# Nanobody substitutions against a DUF1826 domain

The target was a DUF1826 domain-containing protein from Betaproteobacteria, possibly one domain of a longer chain. Its binding site combined helices and loops, with exposed hydrophobic side chains beside acidic and polar groups. All structures and binding effects here came from computational prediction, so they are plausible estimates rather than measurements.

Target sequence: MQPHHSSATLQPARHTVPDDAPPSLSRSDSLLDLTAIFAPQTRIAILERAPDSGISAYLDTLATRGELRLGLRCVIDAGTAPELKHWPAEAGRRALEEDIAFISGAYGELLGCARVGLRLEVLGSAMCPRFHVDHTGIRLLCTYRGDGTEWLDERYADRRWLGAAAQGQADEDSGLICSARGIHRIAPFALALLKGDAWQGNAGQGLIHRSPVVSAALAPRVVLALDAIW

Starting nanobody: QVQLVESGGGLVQAGGSLRLSCTASGYTISGYFMAWYRQAPGKERELVAAITPGGRAGYADSVKGRFTISRDNTKNTVSLQMDSLKPEDTAVYYCNAVNTRIRLPGDGNFWGQGTQVTVSS

Folding the sequences together gives this model.
Amino acid sequence: MQPHHSSATLQPARHTVPDDAPPSLSRSDSLLDLTAIFAPQTRIAILERAPDSGISAYLDTLATRGELRLGLRCVIDAGTAPELKHWPAEAGRRALEEDIAFISGAYGELLGCARVGLRLEVLGSAMCPRFHVDHTGIRLLCTYRGDGTEWLDERYADRRWLGAAAQGQADEDSGLICSARGIHRIAPFALALLKGDAWQGNAGQGLIHRSPVVSAALAPRVVLALDAIW
Amino acid sequence: QVQLVESGGGLVQAGGSLRLSCTASGYTISGYFMAWYRQAPGKERELVAAITPGGRAGYADSVKGRFTISRDNTKNTVSLQMDSLKPEDTAVYYCNAVNTRIRLPGDGNFWGQGTQVTVSS
């Protein structure tokens, strides 16, 4: 799947960093990817990121041992993370906390909010498996384990079949999806901003998206969601 | 209500430079998302450069290395320095200010009138 930018869109490396990705090298370059969300016609903005192997290993280990059971929901100051006190204190927990702090800081800087509503979800099955829109402003999503959120390109959507109009039919049968090529999946670790119906000027225009199926091999799915607090 | 007034547009030869300014009145724009868009005849308006409420700047690929956005909160002004101009940069340039707080119906997205930039070959 091509990233949002089309053609050879892997982020370029600028430094001789030993890791797989140079996110610090591309900070100024990637800002426009996320600020594009403010354009009137844009419903989603995505910043691709290389997965953090320490976070992935931590979550995989916890999942294998059956110790990855509960998420959390809280309000934090932008640039901070909640303490994951109930999660095993092993290598990788601090990296996860640090990444959450980085993301909440970037989100707060982008929107100009001092506080952020945070949900870190641990999911054994799809929470919202049908295509829908949220009544939110601009929400940030980042999937740390499992498949990322699926979204439907507006050019291939017929909103007349959204929600109750589908009469309980599967998304693939209702008429909502004009072509399967309009279905996209956000890569794990990518930062995605999703514009909801409550955003100024966006009534009826929120991004159509759904939770992916959670396979037994990748269960539980771990997803970070952020919303601005004013 | 925020009013945005652009200045600094004009005619310039390829390879030249221009500096656009956008001055806000009515409200202080510190803490707003600020951006420059441009629209060439027959084309859709496109984002050129942006600066977040926190002060970080971003640029479209077509202008990186040639354009610089900056904010001066003491003058309530956002500027776009445009160097190494090309004929493809010819467009009307618009200043945009976005109040990023979620609001019930109301104005949170403000635009200037635009300033013409013409780059001759």

Both chains are numbered sequentially, without an antibody numbering scheme. In the starting model, the binder's CDR1 rested against target T35 and F38, and its CDR2 lay along target E109 to G112. CDR3 reached target F38, L111, W199, Q200 and W230, while the framework met target D29 and L32.

## G54R + N109T

G54R + N109T was predicted to bind better than the starting design. In CDR2, binder G54 had only grazed target E109, whereas arginine lay against target G108 and E109 and hydrogen-bonded to the backbone of target C113. In CDR3, binder T109 kept the asparagine's backbone hydrogen bond to target Q200 and added one through its hydroxyl. Binder T52 also gained packing and a hydrogen bond with target E109.

Both substitutions plausibly satisfied exposed polar groups, but their contributions could not be separated. This variant became the current lead.

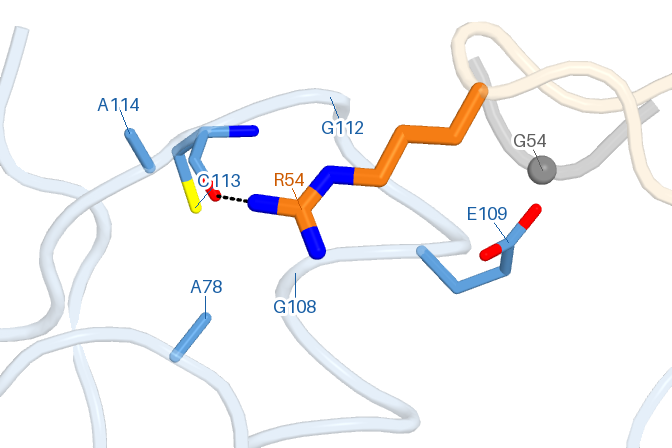
G54R near target G108, E109, G112 and C113, with the old side chain gray, the new one orange and target residues blue. Dashes in these pictures mark polar contacts in a single prediction; the text follows the consensus of the predictions, so the two can differ.

## G58I

G58I was predicted to bind worse than the current lead. The binder's CDR2 glycine had barely reached target L32, and isoleucine packed against it. That hydrophobic pairing looked reasonable, so the contacts did not explain the decline. The substitution was not kept.

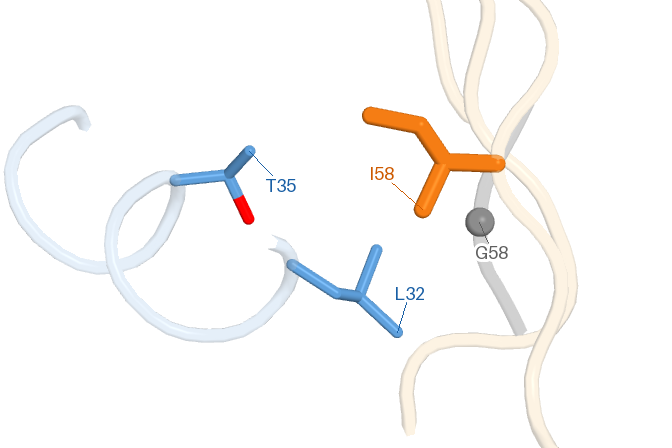
G58I beside target L32 and T35.

## I102P

Predicted binding was worse with I102P, in CDR3. Binder I102 had lightly touched target W199 and Q200, while proline settled against target W230 in a shifted pose. Binder P53 lost its packing on target L111, binder R103 left target A198, and binder T109 lost its side-chain hydrogen bond to target Q200. Proline restricts the backbone and may have reshaped the loop at the expense of other contacts. The lead was unchanged.

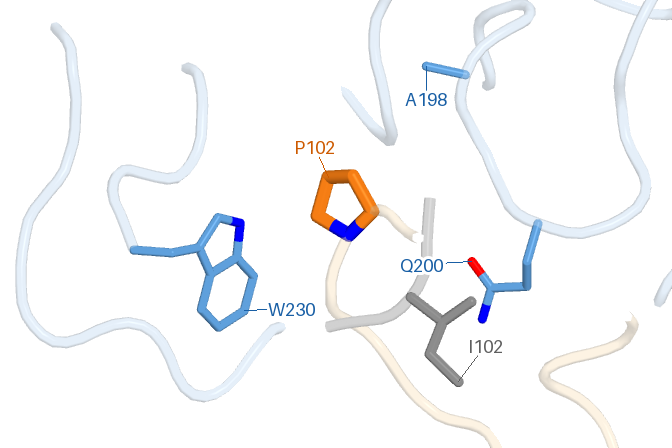
I102P with target A198, Q200 and W230.

## L104Y

The L104Y variant was predicted to bind better. In CDR3, binder L104 had skimmed the target loop from A198 to G201. Tyrosine packed against target A198 and A203, and its backbone hydrogen-bonded to that of A198. The broad ring probably suited the surface left open by these small alanines and helped seat the main chain. The current lead now carried G54R + L104Y + N109T.

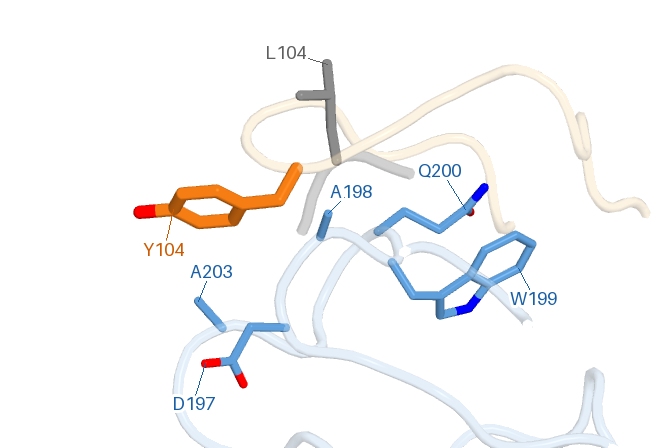
L104Y near target D197, A198, W199, Q200 and A203.

## I102P with Y104 present

On this lead, I102P was predicted to bind far worse. Binder I102 had by now packed on target Q200 and hydrogen-bonded to it through the backbone, but proline only brushed target Q200 and W230. The pose moved, separating binder P53 from target L110 and L111 and breaking the backbone bond between binder Y104 and target A198. A constrained CDR3 again seemed to disturb CDR2 as well, and isoleucine was retained.

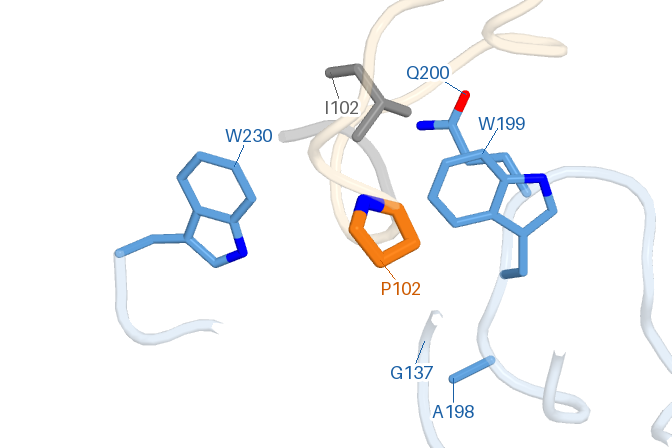
I102P among target A198, W199, Q200 and W230.

## I102P + R103N

Together, I102P + R103N were predicted to bind worse than the current lead. Binder P102 packed on target A198 and W230 in place of the isoleucine's contacts with target Q200. Binder N103 formed a backbone-to-backbone hydrogen bond with target A198, where arginine had simply packed. Binder Y104 lost its own bond to that alanine, and binder P53 again left target L110 and L111.

The decline was smaller than with I102P alone, suggesting that asparagine partly compensated. The pair was still set aside.

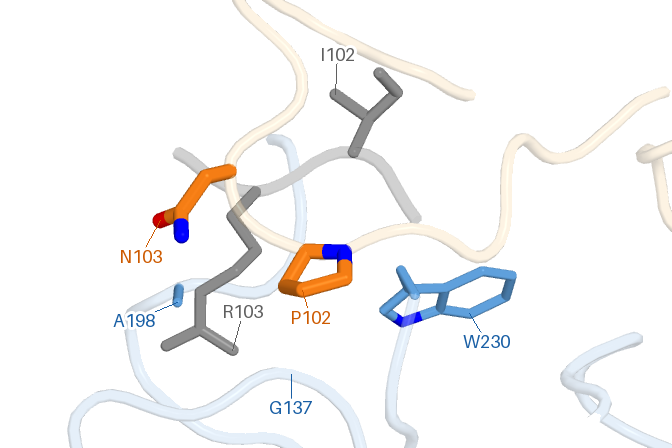
I102P + R103N near target G137, A198 and W230, with the old binder laid onto the new pose.

## T52K + G106H

T52K + G106H was predicted to bind far worse, and the model could not place it reliably. In the lead, binder T52 had packed against target E109 and hydrogen-bonded to it, while binder G106 in CDR3 had grazed target Q200 and G201. Lysine complements glutamate in charge but may have been too long for this close contact, or histidine may have strained the loop. Neither could be blamed individually, and neither was kept.

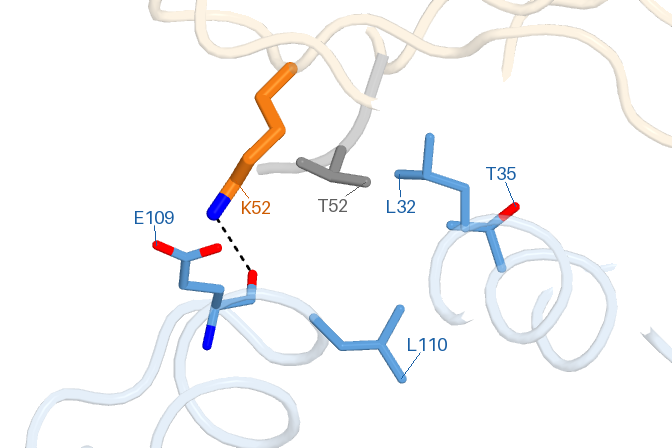
T52K with target L32, T35, E109 and L110.

## G58I with Y104 present

Added to the tyrosine-bearing lead, G58I was predicted to bind far worse. Binder G58 had made only glancing contact with target L32, and the isoleucine variant had no dependable pose to inspect. The steeper decline than before suggested that position 58 was sensitive to the CDR3 sequence. The lead stood.

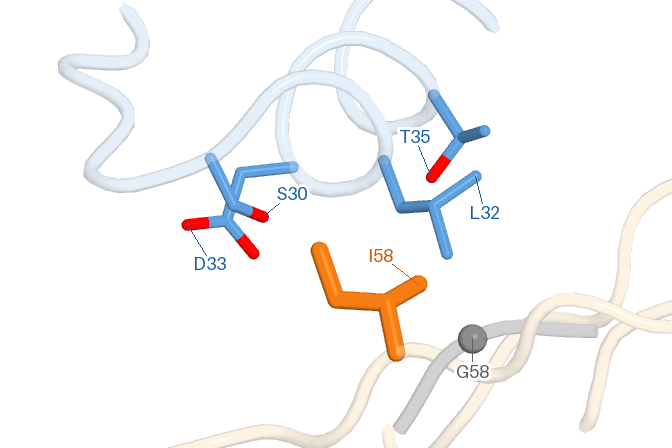
G58I near target S30, L32, D33 and T35.

## T100Q + R101W

Binding was predicted to be far worse for T100Q + R101W, which yielded no trustworthy complex. Binder T100 had nestled among target F38, L111 and W199 while hydrogen-bonding to the L111 backbone, and binder R101 had lain against target W230. Threonine offers both a methyl group and a hydroxyl within a short reach, a fit that the longer glutamine may not have reproduced. The bulky tryptophan could equally have been responsible. Both were discarded.

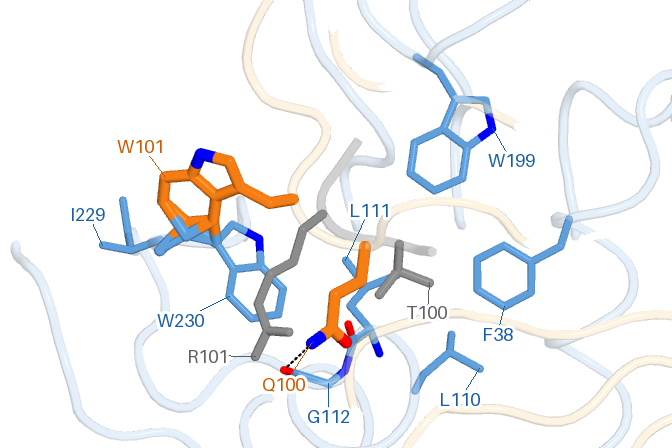
T100Q + R101W with target F38, L111, W199 and W230.

## R56N + I102A

R56N + I102A was also predicted to bind far worse. In CDR2, asparagine still packed on target E109 and hydrogen-bonded through its side chain, where binder R56 had used its backbone. Binder A102 lost the isoleucine's packing and backbone bond with target Q200.

In the shifted pose, binder R54 gained a salt bridge to target E109 and binder R101 bonded to the backbone of target G112, but binder P53 lost its packing on target L110, L111 and G112. The new polar contacts apparently did not make up for the lost ones. The lead remained in place.

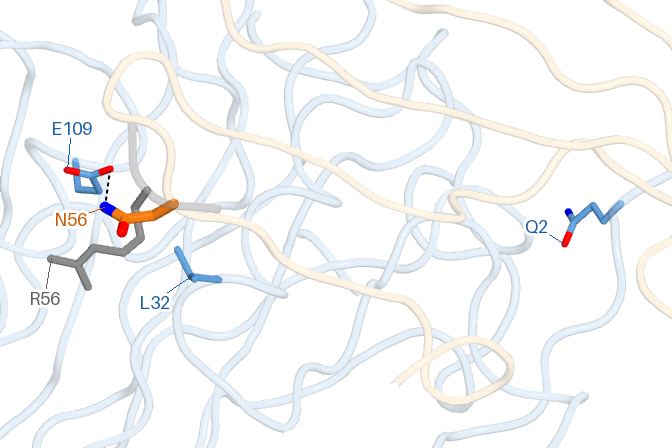
R56N near target L32 and E109.

## G58Y

With G58Y, the nanobody was predicted to bind far worse, and its placement became uncertain. Binder G58 had only just touched target L32. A rigid aromatic ring may have been too large beside this helix, though no reliable contacts were available to confirm that. Tyrosine was not adopted here.

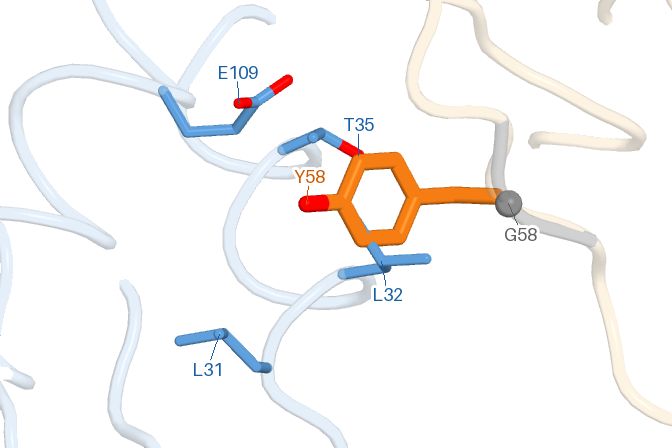
G58Y near target L31, L32, T35 and E109, with the variant laid onto the earlier design's pose.

## R54G + I102P

The R54G + I102P variant was predicted to bind far worse. Restoring binder G54 removed the arginine's packing on target E109 and G112 and its bond to the target C113 backbone. Binder P102 scarcely touched target Q200, which isoleucine had engaged. As the pose shifted, binder P53 lost target L110 and L111, and binder Y104 lost its bond to target A198. Proline alone had already caused those last losses and a large decline, so this rejected variant said little about R54.

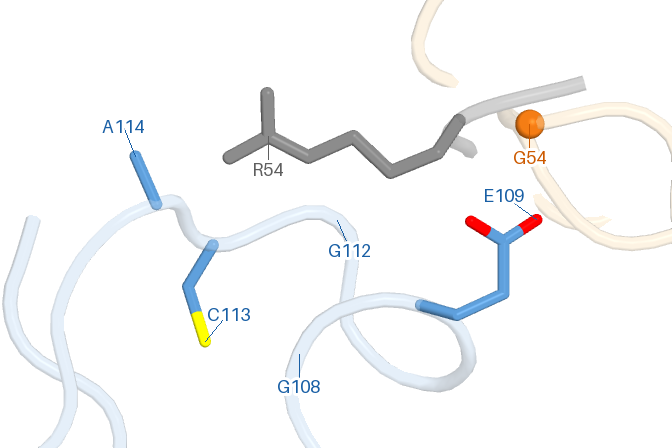
R54G beside target G108, E109, G112 and C113.

## G55S + Y104K + G106H

G55S + Y104K + G106H was predicted to bind far worse than the current lead. Binder G55 had grazed target E109, while serine made no lasting contact. Binder K104 still packed on target A198 and bonded to the target D197 backbone, but lacked the tyrosine's A198 hydrogen bond and A203 packing. Binder H106 touched target Q200 and G201 as lightly as glycine had.

Elsewhere, binder V98 and T100 came away from target W199, and binder R56 lost its backbone bond to target E109. Target D29 gained a salt bridge with binder K64 but also an unfavorable neighbor in binder D61. Lost hydrophobic packing may have mattered most, although no single substitution could be held responsible. None was carried forward.

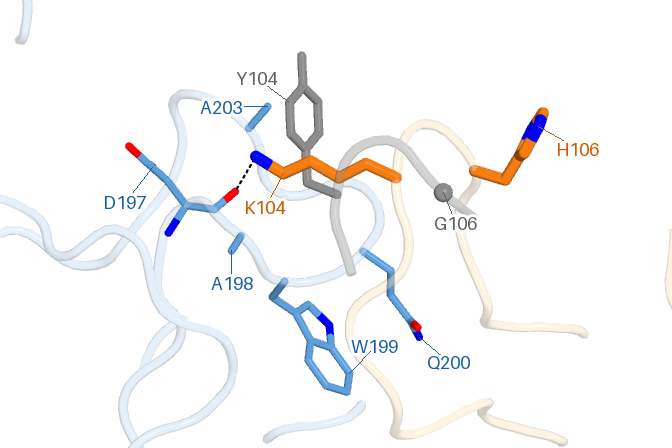
Y104K + G106H near target D197, A198, W199, Q200 and A203.

## G58I + R103N + Y104L

G58I + R103N + Y104L was predicted to bind better, and became the current lead. In a shifted pose, binder I58 packed on target L31 and L32, where glycine had barely reached L32, and binder R56 also met L31. Binder N103 only brushed target A198, against which arginine had packed. Binder L104 gave up the tyrosine's contacts with target A198 and A203 for packing on target Q200, while binder I102 lost its packing and backbone bond there.

Because Y104L restored the original leucine, this variant differed from the first G58I variant only by R103N. Asparagine therefore made the difference in that background. It hardly touched the target, so it probably acted indirectly, perhaps allowing a pose in which I58 reached both leucines.

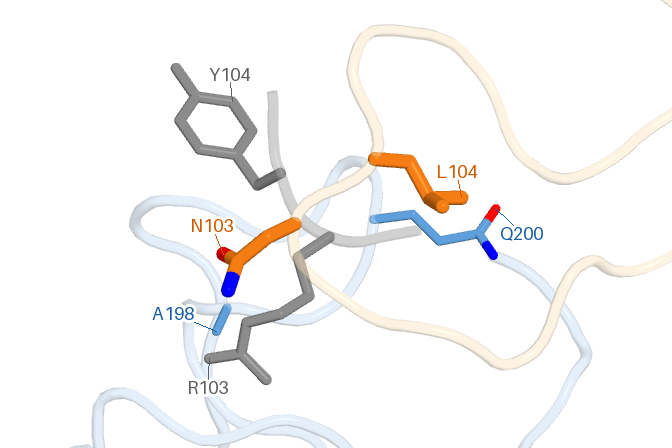
R103N + Y104L near target A198 and Q200, with the old binder laid onto the new pose.

## The resulting design

That variant was the best overall, carrying G54R + G58I + R103N + N109T. It was predicted to bind far better than the starting nanobody, with a confidently modelled interface.

Final nanobody: QVQLVESGGGLVQAGGSLRLSCTASGYTISGYFMAWYRQAPGKERELVAAITPRGRAIYADSVKGRFTISRDNTKNTVSLQMDSLKPEDTAVYYCNAVNTRINLPGDGTFWGQGTQVTVSS

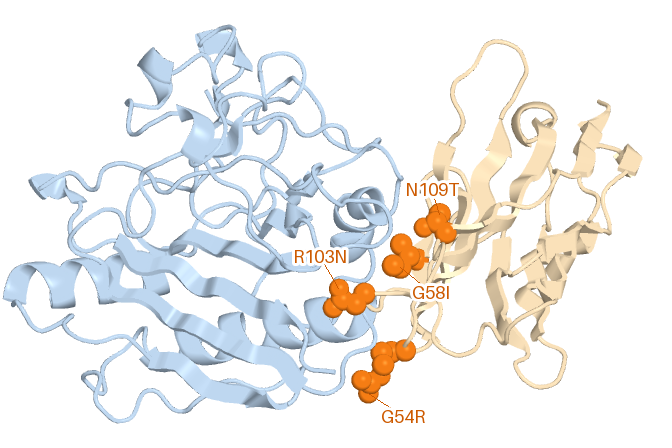
The final complex, with the target pale blue, the binder pale orange and side chains that differ from the start as orange spheres.

## What the predictions favored

The predictions favored compact hydrophobic packing across the site. Binder F33 covered target T35 and F38, binder V98 met target F38 and W199, and binder P53 lay on target L110 to G112. Binder T100 combined packing on target F38 and L111 with a hydrogen bond to the L111 backbone, while binder R101 covered target W230. Isoleucine was preferred at binder position 102, finally resting on target A198 and W199.

Target E109 was served by a short hydroxyl side chain at binder 52 and arginines at binder 54 and 56. Target Q200 took backbone hydrogen bonds from binder N99, G108 and T109, plus one from the T109 hydroxyl. Binder K64 paired with target D29, although binder D61 remained a nearby like charge.

The predictions disfavored proline at binder 102, tyrosine at binder 58, and the tested combinations that replaced binder T52, T100 or G106. Declines repeatedly came with loss of binder P53's packing on the target leucines. Isoleucine at binder 58 was favored only alongside binder N103 and L104, so its fit against target L31 and L32 was best judged together with CDR3.